Scientist: Which surface of the target, a toxin from Cytophagales, does this nanobody cover?

Colleague: A mostly helical face and a short stretch of strand. All structures and binding outcomes here are computed, with nothing measured.

Scientist: The target sequence is: MVLYQLSPAAEEDLIAIWLYLAENASEQVADNIIDELSDACQHLAQNPLTGRNRNELRKDLRSFPVSSYLIFYDIIALNHIVVRRVLHQRRDVNTILEG

The starting binder is: EVQLVESGGGLVQAGGSLRLSCAASGFTISSYSMTWYRQAPGKEREWVAAIFSLGTLYYADSVKGRFTISRDNSKNTVYLQMNSLKPEDTAVYYCNVLKLQLNMRMEQYWGQGTQVTVSS

In the binder's CDR1 loop, Ser33 rests against target Ile15. What does S33A do to the interaction?

Colleague: It is predicted to tighten it, making this candidate the incumbent, our best so far. Ala33 only grazes Ile15, while binder Leu100 gains contact there and framework Trp47 gains a backbone hydrogen bond to target Glu23. Dropping the hydroxyl may let the surfaces settle together.

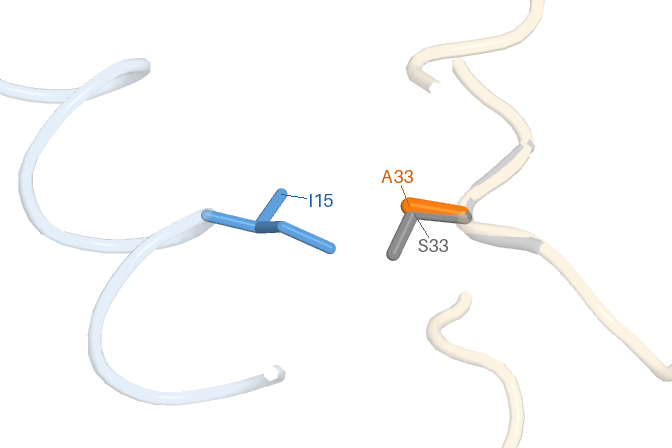
S33A beside target Ile15, with the old side chain gray, the new one orange and the target's residues blue. These views use one predicted model apiece and draw its polar contacts as dashes; the text counts only contacts that most of the models share.

Scientist: In CDR3, Gln108 lies against target Trp18 and hydrogen-bonds to Glu27. Should Q108Y bind worse than the incumbent?

Colleague: Yes, far worse in the prediction. Tyrosine keeps both contacts, but binder Trp47 loses its bond to Glu23. Perhaps the large ring shifts the binder.

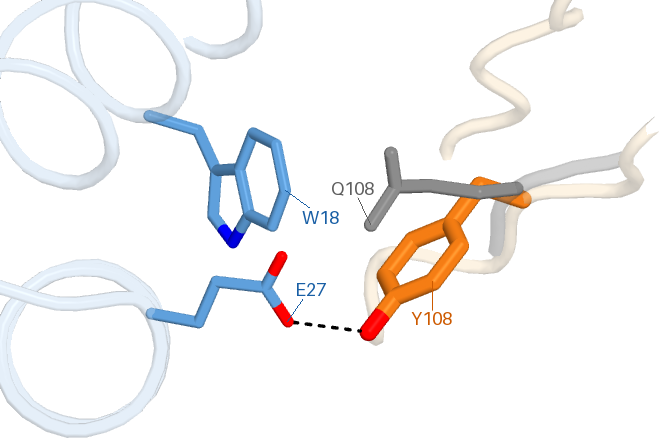
Q108Y with target Trp18 and Glu27.

Scientist: CDR3's Leu100 touches target Glu11, Leu14 and Ile15. Does L100R make the association less stable?

Colleague: Yes, the modelled association is much less stable. Arginine cannot be placed reliably; its charge probably suits this largely nonpolar patch poorly.

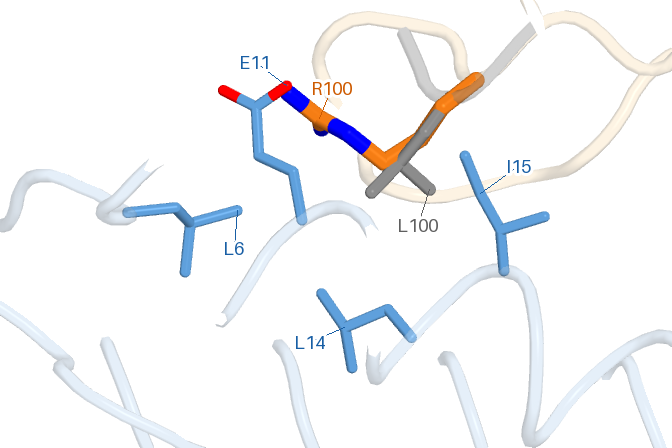
L100R with target Leu6, Glu11, Leu14 and Ile15.

Scientist: CDR2's Leu54 contacts target Pro8 and Glu12, with a backbone hydrogen bond to the latter. Tell me whether L54I affects binding.

Colleague: It seems to: predicted binding weakens. Isoleucine keeps the Glu12 interactions but loses Pro8, suggesting that branching nearer the backbone fits less well.

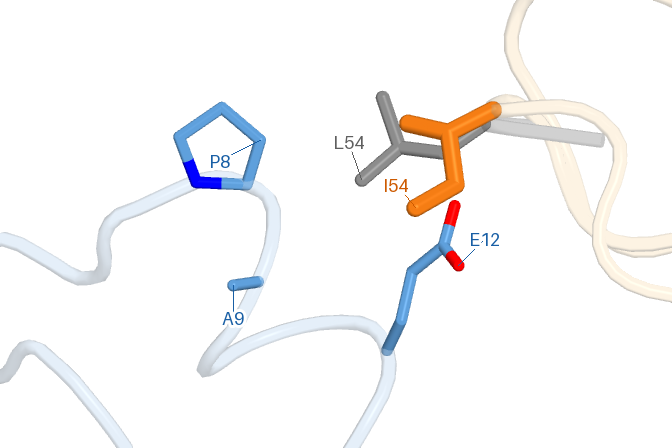
L54I with target Pro8, Ala9 and Glu12.

Scientist: CDR3's Leu98 sits against target Ile15 and Trp18. What does L98Y do to affinity?

Colleague: It sharply reduces predicted affinity. Tyrosine adds target Leu19, and binder Leu54 reaches target Ala9, but the hydrogen bonds to Glu23 and Glu27 go, as does Leu100's contact with Ile15. The ring may wedge the surfaces apart.

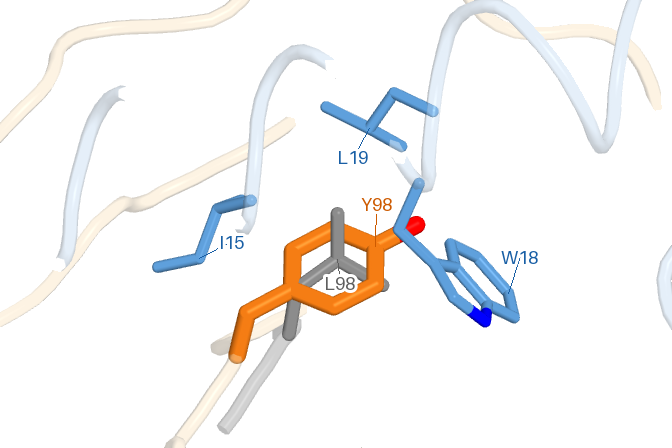
L98Y with target Ile15, Trp18 and Leu19.

Scientist: CDR2's Tyr58 just brushes target Ala16. Say what Y58K does to the interaction.

Colleague: It tightens the modelled interaction and is carried forward. Lysine also only brushes Ala16, and binder Ser53 loses its hydrogen bonds to target Glu12, so the contacts don't explain the gain. A positive charge may suit this acidic face.

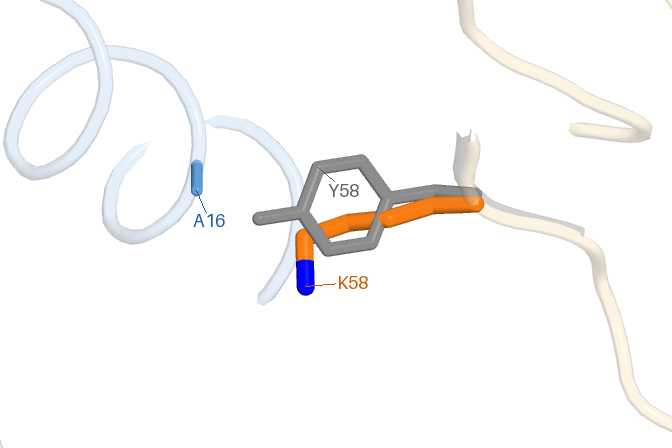
Y58K with target Ala16.

Scientist: CDR3's Asn103 grazes target Ser38. Should N103D bind worse than the incumbent?

Colleague: No, it is expected to bind about the same, and the incumbent stays. Aspartate is equally peripheral, which probably makes its charge tolerable.

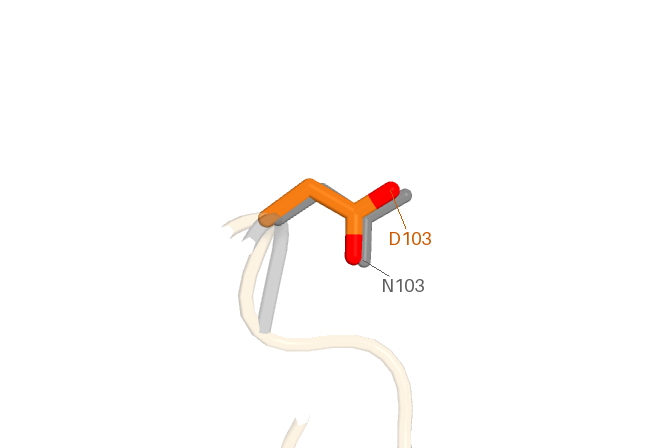
N103D, with no target residue near enough to draw.

Scientist: Binder Ser53 and Asn103 skim target Glu12 and Ser38, respectively. Leu54 meets target Pro8 and Glu12, and Leu100 meets Leu14 and Ile15. Does S53I/L54P/L100D/N103H destabilize the association?

Colleague: Yes, severely, by prediction. None of the new residues has a dependable position. Aspartate beside nonpolar residues and proline constraining CDR2 are plausible causes, but neither is isolated.

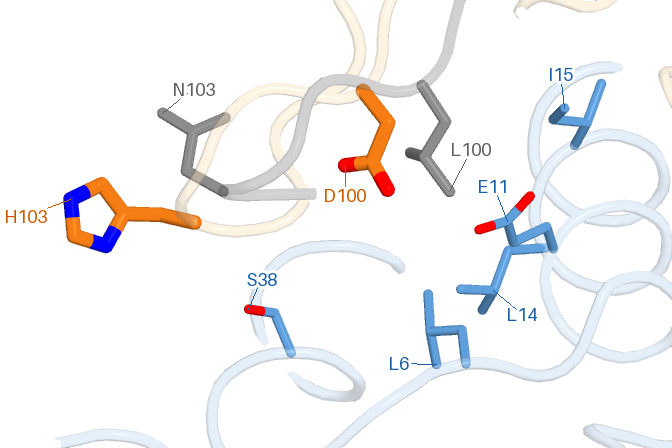
L100D/N103H with target Leu6, Glu11, Leu14, Ile15 and Ser38.

Scientist: Binder Gln108 still touches target Trp18 and bonds to Glu27. Tell me whether Q108H affects binding.

Colleague: It appears to: computed binding weakens. Histidine keeps Trp18 but loses the hydrogen bond. That may contribute, though tyrosine keeps the bond and still does badly, so glutamine's slim, flexible shape probably matters too.

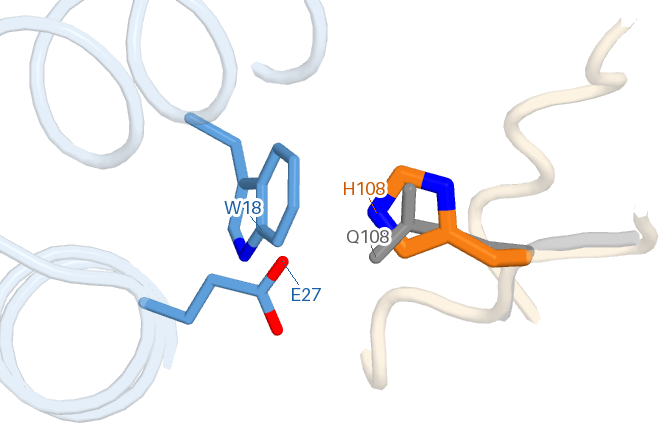
Q108H with target Trp18 and Glu27.

Scientist: CDR3's Met106 lies on target Ile15 and Trp18. What does M106I do to affinity?

Colleague: It leaves predicted affinity about the same, so methionine stays. Isoleucine covers both residues, suggesting that another nonpolar side chain of similar size can serve.

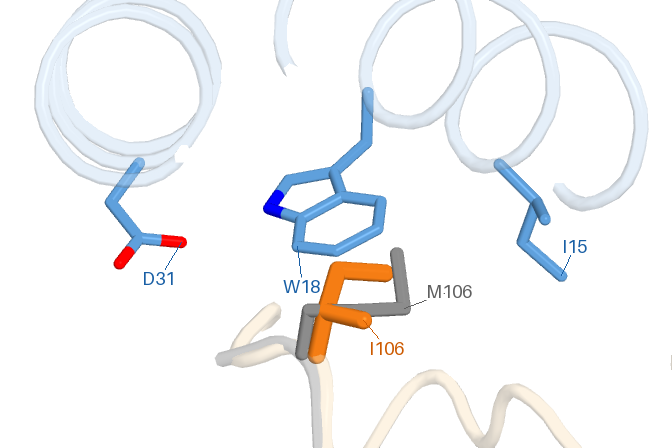
M106I with target Ile15, Trp18 and Asp31.

Scientist: Binder Leu100 rests on target Leu14 and Ile15. Say what L100E does to the interaction.

Colleague: It greatly loosens the predicted interaction, and glutamate's placement is uncertain. With both charges faring badly here, the likely problem is burying any charge against these residues.

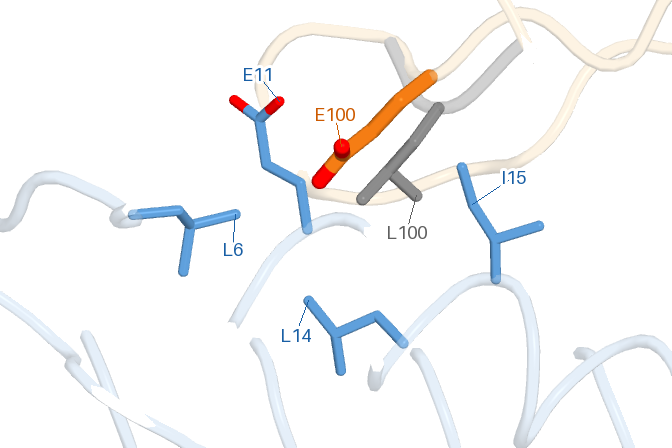
L100E with target Leu6, Glu11, Leu14 and Ile15.

Scientist: Binder Ala33 scarcely reaches target Ile15. Should A33L bind worse than the incumbent?

Colleague: Yes, it is predicted to be far worse. Leucine makes fuller contact with Ile15, but binder Trp47 and Thr56 lose their hydrogen bonds to target Glu23 and Glu12. Its bulk may prop the interface open.

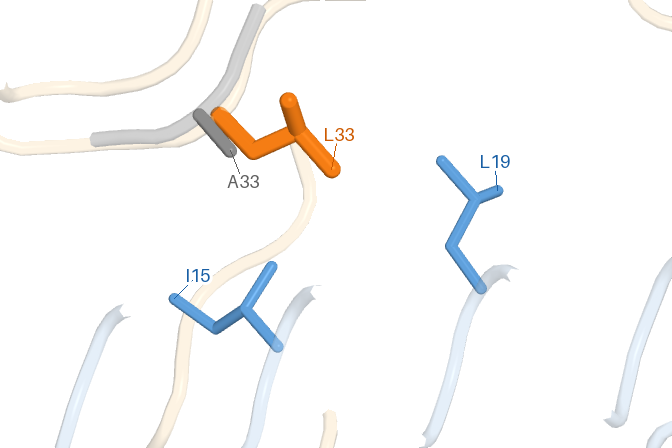
A33L with target Ile15 and Leu19.

Scientist: CDR2's Phe52 covers target Glu12, Ile15 and Ala16. Does F52K make the association less stable?

Colleague: Yes, computed stability falls steeply. Lysine merely skims Ala16. Binder Met106 gains target Leu14, but Trp47 and Thr56 lose those same bonds and Leu98 leaves Ile15. A charged chain is probably a poor replacement for nonpolar cover here.

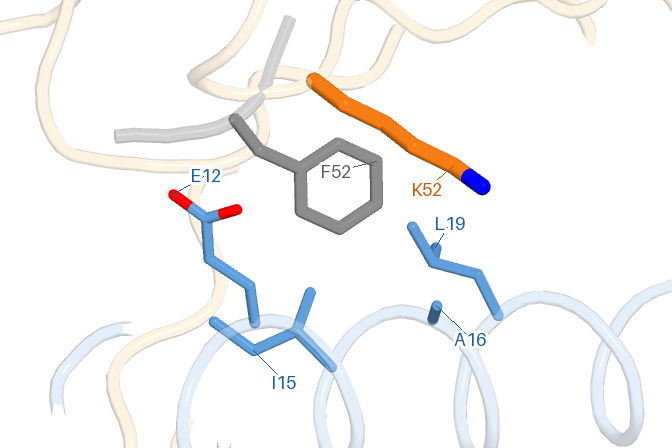
F52K with target Glu12, Ile15, Ala16 and Leu19.

Scientist: Returning to binder Leu100, against target Leu14 and Ile15, tell me whether L100F affects binding.

Colleague: It seems to: modelled binding weakens, though less than with charged replacements. Phenylalanine adds target Glu11 and Ile34, and binder Ala33 closes on Ile15. Extra contacts don't explain a loss; the ring may fit awkwardly.

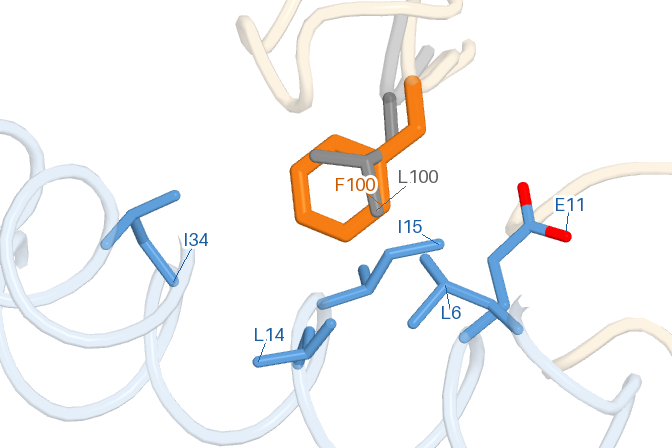
L100F with target Leu6, Glu11, Leu14, Ile15 and Ile34.

Scientist: Binder Phe52 covers target Glu12, Ile15 and Ala16, and Thr56 bonds to Glu12. In CDR3, Lys99 has no persistent partner, while Gln108 engages target Trp18 and Glu27. What does F52L/T56S/K99V/Q108H do to affinity?

Colleague: It raises predicted affinity, and this candidate becomes the incumbent. Leu52 touches only Glu12, Ser56 keeps the hydrogen bond, Val99 has no steady contact, and His108 keeps only Trp18. Binder Ala33 gains Ile15 as Leu98 and Leu100 lose it. Binder Lys58 reaches target Leu19, and Trp47 trades its Glu23 bond for one to Leu19's backbone. The binder may sit differently, but no single substitution can take the credit, and Q108H alone is unfavorable.

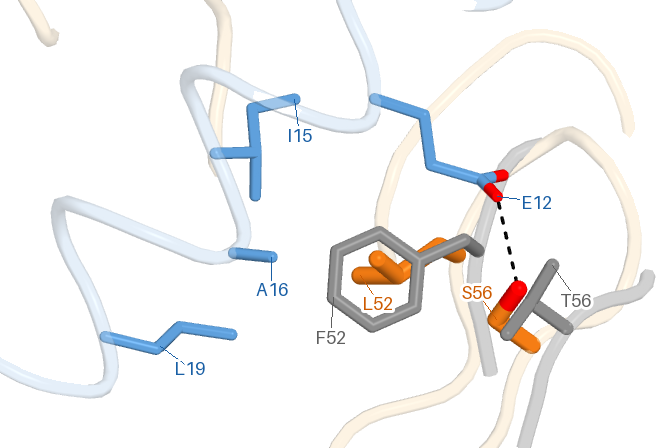
F52L/T56S with target Glu12, Ile15, Ala16 and Leu19.

Scientist: Binder Ala33 now nestles against target Ile15. Say what A33Y does to the interaction.

Colleague: It is expected to loosen it greatly. Tyrosine touches Ile15 and target Glu11, even hydrogen-bonding to the latter. As with leucine, there is probably too little room.

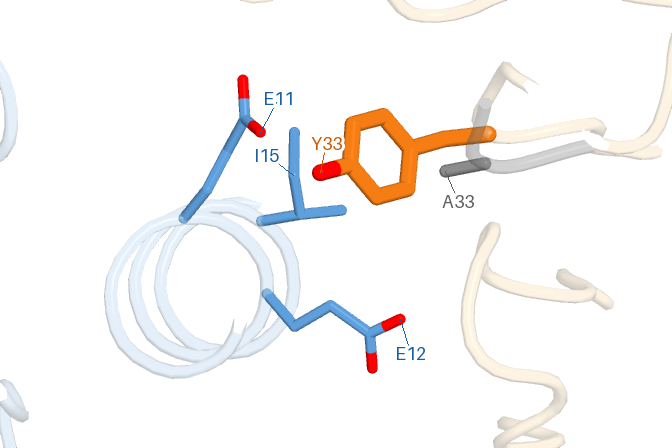
A33Y with target Glu11, Glu12 and Ile15.

Scientist: Binder Leu52 contacts target Glu12, which Ser53 grazes. In CDR3, Leu98 lies on target Trp18 and Leu19, and Leu102 brushes target Tyr4. Should L52F/S53V/L98I/L102F bind worse than the incumbent?

Colleague: Yes, the prediction is worse. Phe52 regains Ile15 and Ala16, Val53 has no lasting contact, Ile98 swaps Trp18 for Ile15, and Phe102 still only brushes Tyr4. Binder Met104 adds target Cys41, and Met106 adds Leu14 and Ile34. However, binder Leu54 lets go of Glu12 and Trp47 loses its Leu19 bond. Those losses may outweigh the gains, though the substitutions cannot be judged separately.

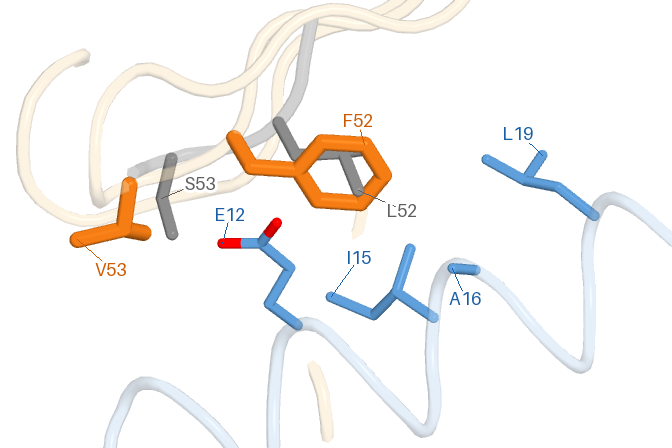
L52F/S53V with target Glu12, Ile15, Ala16 and Leu19.

Scientist: Which candidate is best overall?

Colleague: The one carrying S33A/F52L/T56S/Y58K/K99V/Q108H. It is predicted to bind far better than the start, with a confidently modelled interface.

Its sequence is: EVQLVESGGGLVQAGGSLRLSCAASGFTISSYAMTWYRQAPGKEREWVAAILSLGSLKYADSVKGRFTISRDNSKNTVYLQMNSLKPEDTAVYYCNVLVLQLNMRMEHYWGQGTQVTVSS

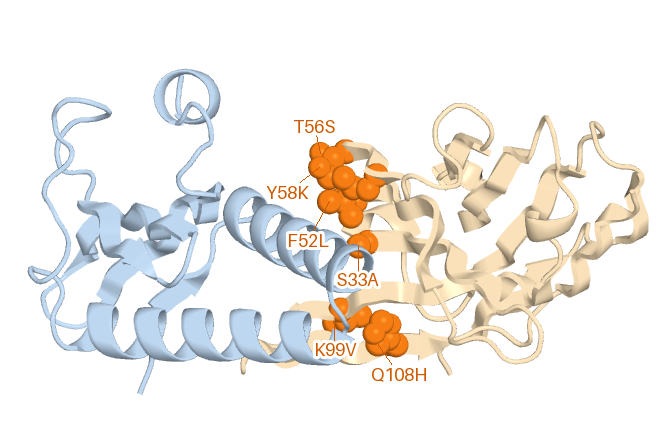
The final complex, with the target pale blue, the binder pale orange and side chains that differ from the start as orange spheres.

Scientist: What does this target want from a binder?

Colleague: The predictions favor nonpolar CDR3 side chains of moderate size: Leu98 on target Trp18 and Leu19, Leu100 on Glu11 and Leu14, and methionine or isoleucine at 106 on Ile15 and Trp18. Binder Met104, never varied, spans target Tyr4, Leu6, Leu14, Ile34, Leu37 and Ser38.

Around that core, they favor a small alanine at binder position 33, a nonpolar residue at 52, leucine at 54 and lysine at 58. Hydrogen bonds run from binder Ser56 and Leu54's backbone to target Glu12, and from Trp47 to target Leu19. At binder position 108, glutamine beats both single substitutions, and histidine is carried forward only in combination.

They argue against charge at binder position 100, lysine at 52, bulk at 33, and large aromatic rings at 98, 100 or 108, even where these add contacts.